# Shaping a nanobody to formate dehydrogenase

A proline in a loop between two helices marks this site on a formate dehydrogenase from Gammaproteobacteria. The target shown may be just one domain of the enzyme, and the binder was a nanobody, numbered sequentially along its chain. Every structure was a model, and computation rather than measurement decided whether a change helped, hurt or made no difference.

Target: MKVSESSVEHLVKMANQIVANVPAITPEARIENAAAHMKRFWTPVMTAKLKEHASHGAGELSPEAVRAVGLV

Starting nanobody: QVQLVESGGGLVQPGGSLRLSCAASGITDNYLYMGWYRQAPGKQRELVARSYVGGSTEYADSVKGRFTISRDNDKSTVYLQMNSLKPEDTAVYYCNILIFNPSTASYEPSWGQGTQVTVSS

A model of the two together, with the target as the first chain:
């Protein structure tokens, strides 16, 4: 995947989309699967950017996306 | 091109066991899970079991405690161990994978041809 040096706004949008779209039966599975997606496909730069953003009050991230980022 | 080949189906008596295999070829490291679905005559295809790479394992309520999904270490083959089989488990069983499409933020399935499981006296 070639979403490198993306703006934090793009990363927020992607994280919210991943949580919304990842297949899962339960909310816990959805959070776990979204986190697994980011660990597998995002670069350390991408994950560091989003975690830094979330640490400063990530109001644009959905509650489930905040939880998923916390597992990355 | 992704190819999925299911095997291990057959005719079995109620209470019996079968182990299904799904061999995948042509995949890259961009897939997200492998799983099993089934379709009985006149019904829609339904989830049986799936295992997200690095994430959760999920089962349909109707098979919990009786079926177990597993994978080998190279992650190109998935298995479904089916114990305590019932006539209601009669169906064609399909293996699938999901590949993430980053352009659309969507998870896209690829399917095998299916293997018939028949549970009958």
């Amino acid at each position: 995947m070639k979403v490198s040096e993306s703006s934090v706004e793009h990363l927020v949008k992607m994280a919210n989309q991943i949580v919304a779209n990842v297949p899962a039966i339960t909310p816990e599975a959805r959070i776990e699967n979204a986190a697994a997606h980011m660990k597998r496909f995002w670069t350390p730069v991408m994950t560091a950017k989003l975690k830094e953003h979330a640490s400063h009050g990530a109001g644009e991230l959905s509650p489930e996306a905040v939880r998923a980022v916390g597992l990355v | 091109q992704v190819q999925l080949v299911e095997s291990g189906g057959g005719l079995v008596q109620p209470g019996g066991s079968l182990r299904l295999s799904c061999a995948a070829s042509g995949i890259t490291d961009n897939y997200l899970y492998m799983g099993w679905y089934r379709q009985a005559p006149g019904k829609q295809r339904e989830l049986v079991a799936r295992s997200y790479v690095g994430g959760s394992t999920e089962y349909a309520d109707s098979v919990k405690g009786r079926f177990t999904i597993s994978r080998d270490n190279d992650k190109s083959t998935v298995y479904l161990q089916m114990n305590s089989l019932k006539p209601e488990d009669t169906a064609v069983y399909y293996c699938n994978i999901l590949i993430f499409n980053p352009s659309t933020a969507s998870y896209e399935p690829s399917w095998g041809q299916g293997t018939q499981v028949t549970v009958s006296s």

At the outset, binder Y33, R50, L98 and Y107 surrounded that proline, target P23, while binder L47 and E58 met target I25 farther along the loop. Other contacts reached the flanking helices, from target Q17 and N21 on one side to H37, R40 and F41 on the other. Each step was compared with the working design, the best found up to that point.

## Step 1: Y31R/G54A

These CDR1 and CDR2 substitutions were predicted to weaken binding. Binder Y31 had made a backbone hydrogen bond to target R40, and G54 had grazed target A36. The variant could not be placed reliably, though an arginine beside R40 might be repelled. The starting sequence stayed.

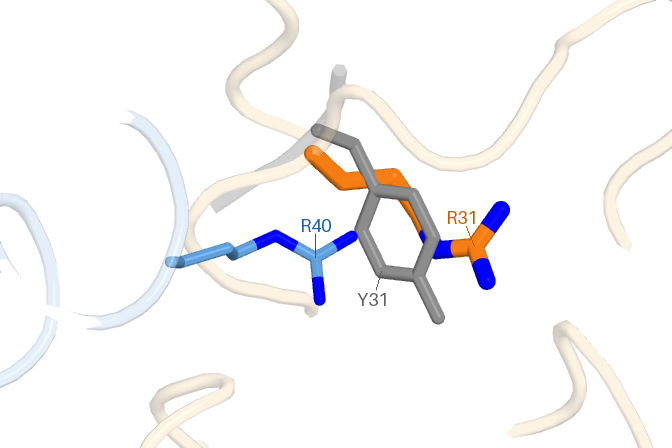
Y31R overlaid on the earlier pose near target R40, with the old side chain gray, the new one orange and the target blue. Here and below, any dashes link polar atoms that lie close in one sampled model; the description keeps to bonds found in a majority of the models.

## Step 2: Y31N/G55A

Y31N with G55A was expected to help, and the pair entered the working design. Where tyrosine had offered a backbone bond, the small, polar N31 hydrogen-bonded to target R40 and lay against R40 and F41. In CDR2, alanine's methyl group turned a glancing contact into packing on target N33. Either substitution could have been responsible.

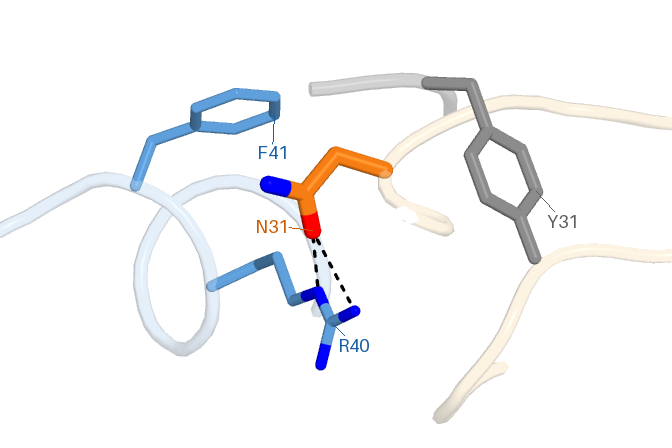
Y31N with target R40 and F41.

## Step 3: Y107W

Tryptophan at this CDR3 position was predicted to strengthen binding and was kept. Tyrosine had covered target V22 and P23 and hydrogen-bonded to H37. The larger indole gave up that bond but reached target N21 too, while binder N31 switched its hydrogen bond from R40 to H37. A broader ring probably suited this largely nonpolar patch.

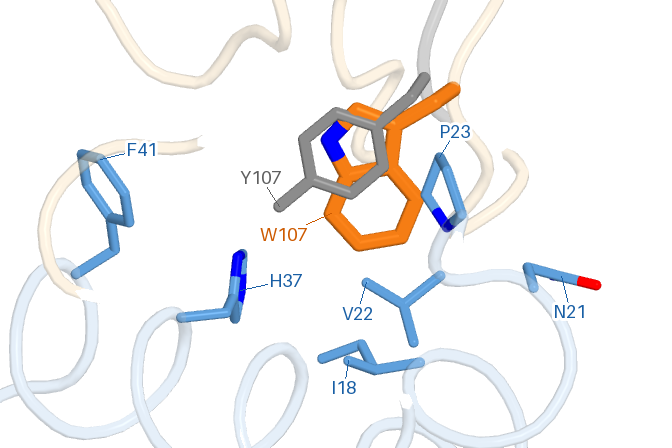
Y107W among target I18, N21, V22, P23, H37 and F41.

## Step 4: Y33Q

This CDR1 substitution was expected to hurt badly and was dropped. Binder Y33 had rested on target V22 and P23, hydrogen-bonding to the P23 backbone and to target N33. Glutamine can form hydrogen bonds but has no ring. With no dependable model of the complex, the cause remained uncertain.

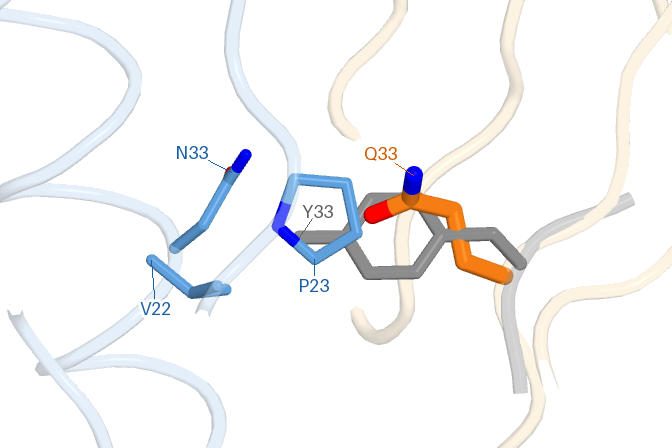
Y33Q overlaid on the earlier pose beside target V22, P23 and N33.

## Step 5: N30Y

Predicted binding was essentially unchanged by N30Y. In CDR1, asparagine had sat against target F41, which the bulkier tyrosine only brushed. Binder R50 and W107 picked up contacts with target P23 and H37, perhaps offsetting the loss. N30 was retained.

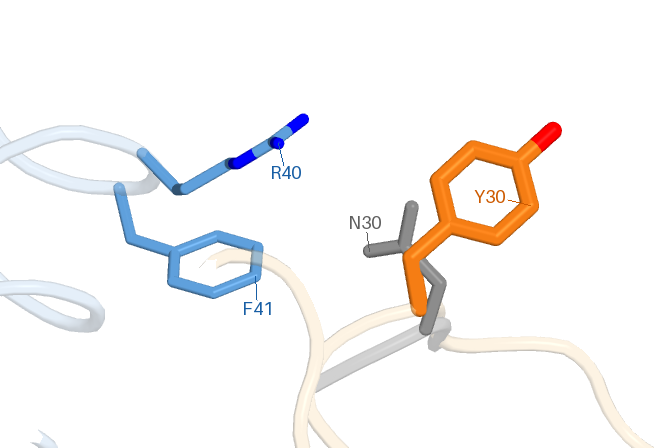
N30Y near target R40 and F41.

## Step 6: V53E/A105V

Together, these were predicted to strengthen binding, and both were carried forward. In CDR2, E53 preserved valine's packing on target R40 and added a salt bridge to its positive charge. In CDR3, V105 kept alanine's contact with target Q17 and backbone bond to N21, while its extra carbons reached the hydrophobic I18. Both made chemical sense, but neither was tested alone.

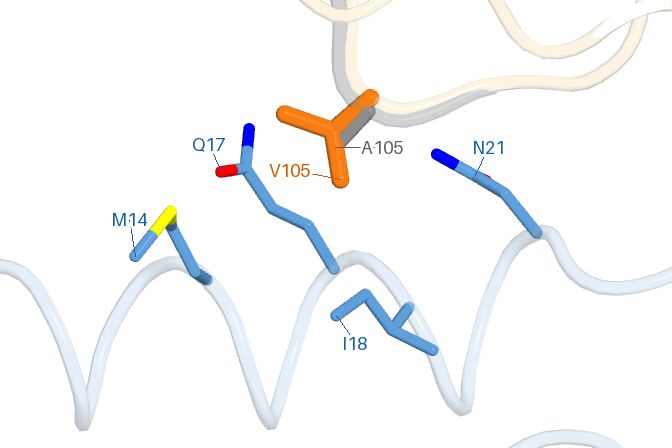
A105V beside target M14, Q17, I18 and N21.

## Step 7: S106K

Lysine here was expected neither to help nor to hurt, and serine stayed. Both residues lay against target N21 from CDR3, and the longer, charged side chain found no new partner.

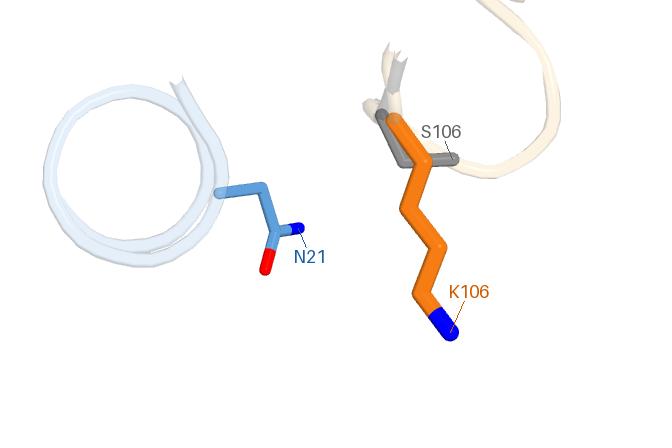
S106K next to target N21.

## Step 8: Y33Q/P109S

A large loss of binding was predicted for this pair, which was discarded. Q33 hydrogen-bonded to the backbone of target P23 but lost tyrosine's packing on target V22, P23 and N33. Binder N31 also let go of target H37 and F41. Position 109 in CDR3 had no lasting target contact as proline or serine, so any effect there was presumably indirect.

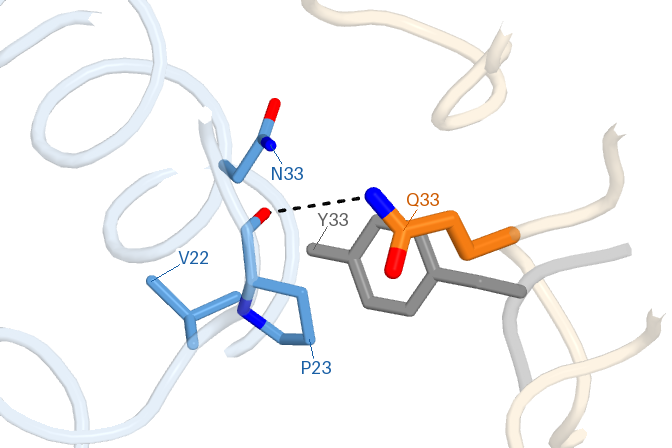
Y33Q with target V22, P23 and N33.

## Step 9: W107N

W107N was predicted to weaken binding sharply, so tryptophan remained. Its indole had spanned target N21, V22, P23 and H37. No convincing pose emerged for the variant, and a short, polar amide probably could not cover so much surface.

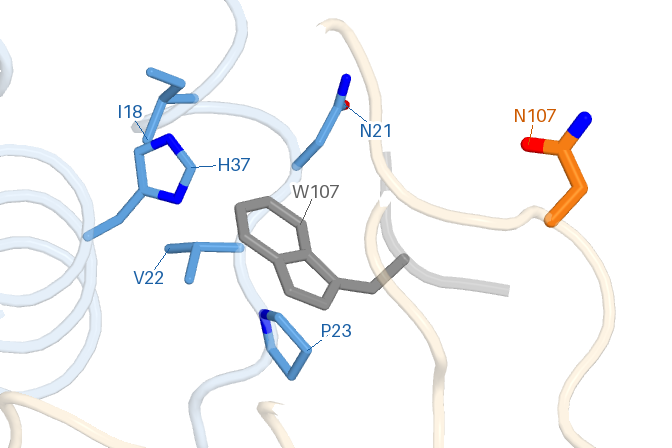
W107N overlaid on the earlier pose among target I18, N21, V22, P23 and H37.

## Step 10: Y33I

Isoleucine at binder position 33 was expected to hurt and was not adopted. It still touched target P23 but lacked tyrosine's contacts with target V22 and N33, and binder N30 lost its hold on target R40 and F41. Hydrophobicity alone apparently did not replace the ring's reach.

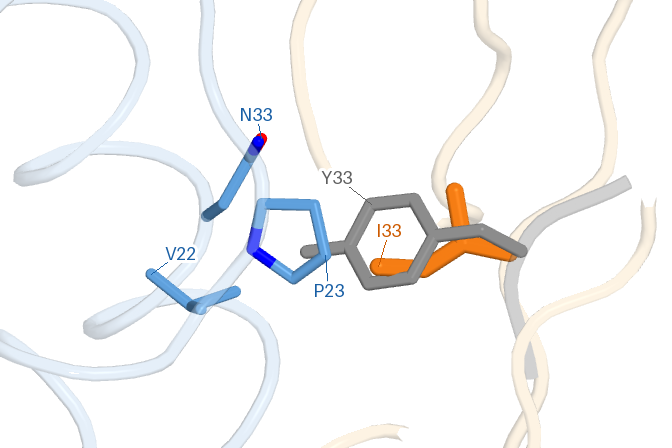
Y33I beside target V22, P23 and N33.

## Step 11: Y33Q/S106K

This combination left predicted binding about level, and the working design stood. Q33 packed on target P23 and hydrogen-bonded to its backbone, while K106 met target N21 as serine had. Binder Y52 and E58 took up contacts with target N33. That may have compensated for the missing ring, but the contacts did not clearly explain why Y33Q was tolerated here after faring so poorly before.

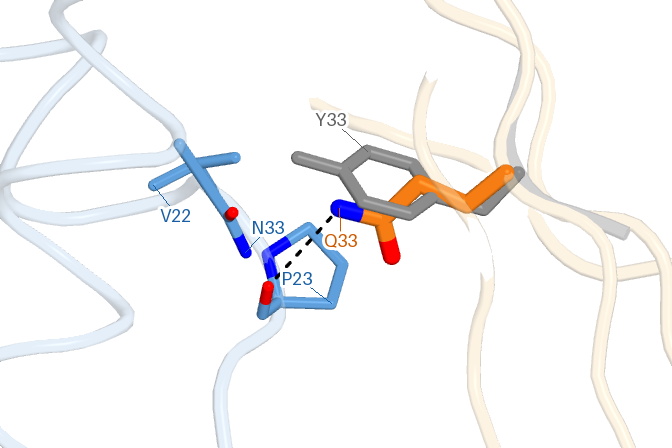
Y33Q near target V22, P23 and N33.

## Step 12: E58S/W107Y

These substitutions were expected to hurt severely and were rejected. From CDR2, E58 had lain along target A24, I25 and A29 and hydrogen-bonded to the I25 backbone, whereas the short serine scarcely reached I25. Y107 kept tryptophan's packing partners and added a bond to target H37. The lost contacts pointed toward E58S, although tyrosine had also trailed tryptophan in step 3.

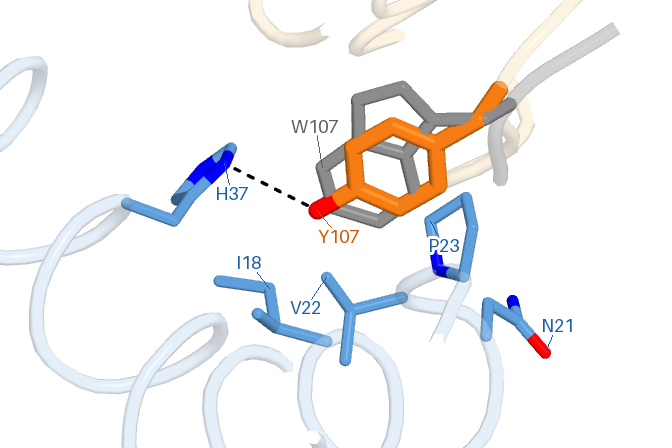
W107Y among target I18, N21, V22, P23 and H37.

## Step 13: Y33I/F100H

Binding was predicted to weaken greatly with this pair, and neither was kept. I33 again held only target P23. In CDR3, histidine met target H37 as phenylalanine had, but binder N30 and E53 each lost a contact with target R40. The drop exceeded that for Y33I alone, suggesting that the more polar ring at position 100 added a cost.

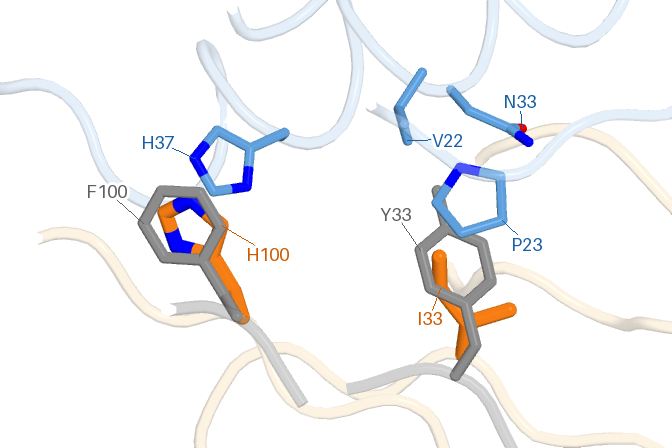
Y33I and F100H with target V22, P23, N33 and H37.

## Step 14: Y59V

Y59V, in CDR2, was expected to hurt, and tyrosine was retained. It had only skimmed target I25, and valine made no persistent contact. So small a difference hardly explained the result, though Y59 may have supported the binder's own structure beside E58.

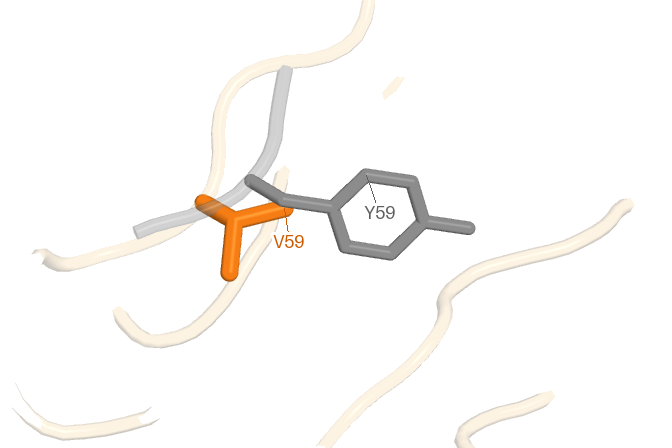
Y59V, with no target residue close enough to be drawn.

## Step 15: Y52L/E58K

This CDR2 pair was predicted to weaken binding drastically and was set aside. Binder Y52 had rested on target A36, and E58 had accepted a hydrogen bond from the backbone of target I25, which lysine's charged amine cannot do. The variant's position could not be resolved, leaving the share of each substitution unknown.

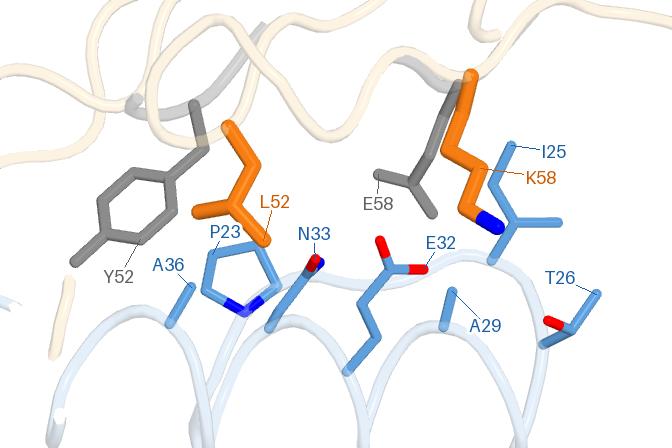
Y52L and E58K overlaid on the earlier pose near target P23, I25, A29, N33 and A36.

## Step 16: N30D/S106P

The pair was expected to hurt substantially and went no further. Binder N30 had touched target F41 and made a backbone bond to R40, while S106 had met target N21. No trustworthy complex was obtained. Aspartate might sit poorly against F41, or proline might distort CDR3 beside the V105 backbone bond.

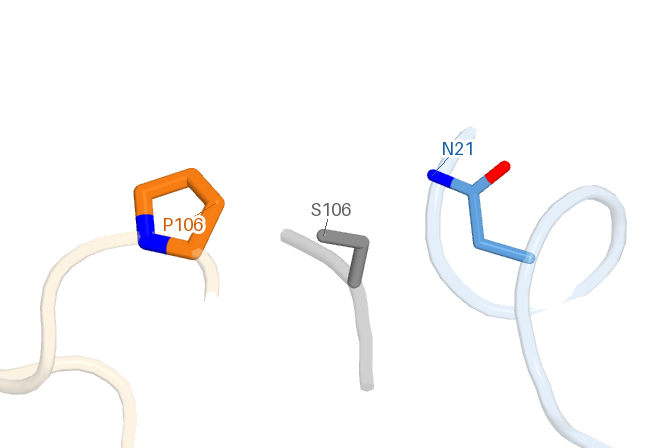
S106P overlaid on the earlier pose beside target N21.

## Step 17: N31L/Y33I

Weaker binding was predicted, and the working design was unchanged. Binder N31 had hydrogen-bonded to target H37 and touched F41, but leucine, with no polar side-chain atoms, held neither. I33 once more kept only target P23. Because Y33I had been unfavorable alone, any added cost from N31L was unclear.

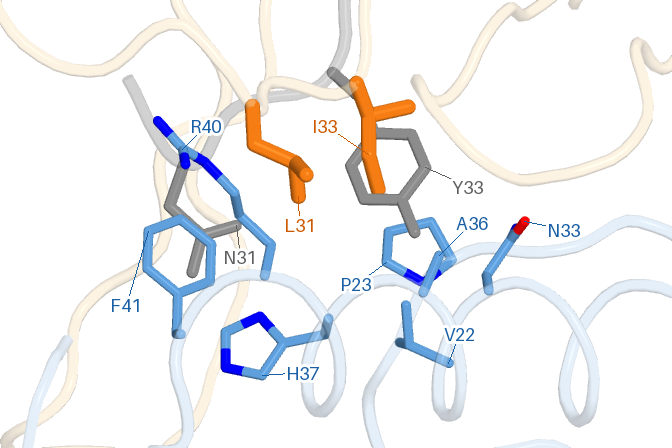
N31L and Y33I with target V22, P23, N33, H37, R40 and F41.

## Step 18: E53W/L98I

These two were expected to hurt a great deal and were not retained. Tryptophan gave up glutamate's salt bridge and made only faint contact with target R40. In CDR3, isoleucine packed on target P23 as leucine had. The lost charge pair was the more visible explanation, though an effect of L98I could not be excluded.

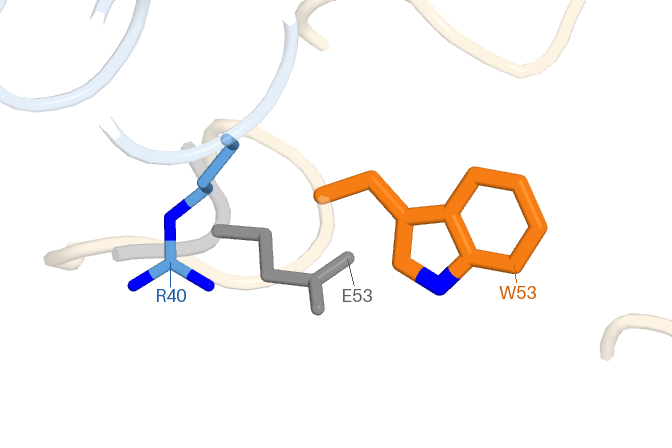
E53W beside target R40.

## Step 19: G54P/V105L

G54P with V105L was predicted to weaken binding markedly and was declined. P54 lost glycine's light touch on target A36, and its rigid ring may have strained the CDR2 turn. L105 kept target Q17 and the backbone bond to N21 but exchanged I18 for M14. Binder N30 also lost target R40 and F41, hinting at a wider shift.

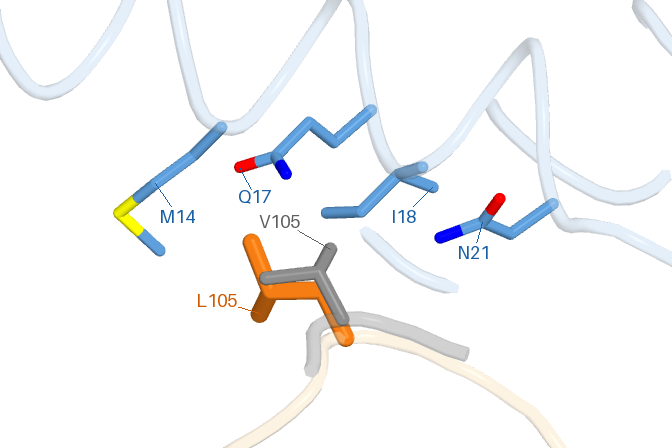
V105L among target M14, Q17, I18 and N21.

## The final design

The best design was the one reached in step 6, carrying Y31N/V53E/G55A/A105V/Y107W. It was predicted to bind far more strongly than the starting nanobody, with moderate confidence in the modelled interface.

Final nanobody: QVQLVESGGGLVQPGGSLRLSCAASGITDNNLYMGWYRQAPGKQRELVARSYEGASTEYADSVKGRFTISRDNDKSTVYLQMNSLKPEDTAVYYCNILIFNPSTVSWEPSWGQGTQVTVSS

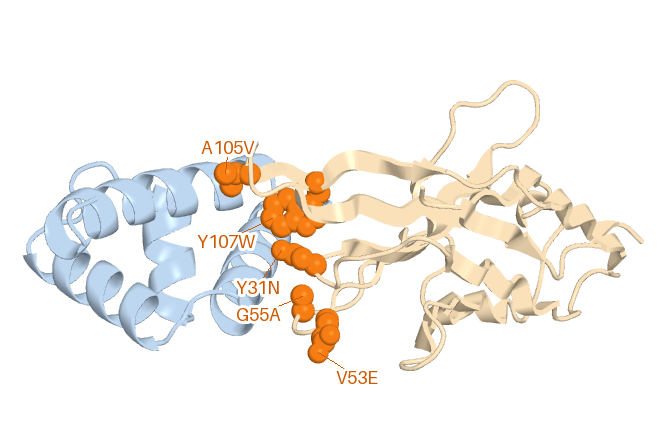
The final complex, with the target pale blue, the binder pale orange and side chains that differ from the start as orange spheres.

## What this target asks of a binder

The predictions favored broad aromatic cover over target V22 and P23. Tryptophan did best at binder position 107, and tyrosine was the safest choice at 33, although glutamine was tolerated in one combination. Binder R50 and L98 completed the packing around P23.

Along the helices, the favored design placed a small, polar N31 against target H37 and F41, an acidic E53 against R40, and a compact V105 against Q17 and I18, with binder A55 on target N33. These arrived in pairs, so their individual contributions remained inferences. Binder E58 supplied both length and a hydrogen-bond acceptor for the loop at target I25, and F100 offered a nonpolar ring to target H37.

The predictions argued against asparagine at binder position 107, isoleucine at 33 and valine at 59. On the less direct evidence of paired substitutions, they also disfavored arginine at 31, tryptophan at 53, serine or lysine at 58, and proline at 54 or 106.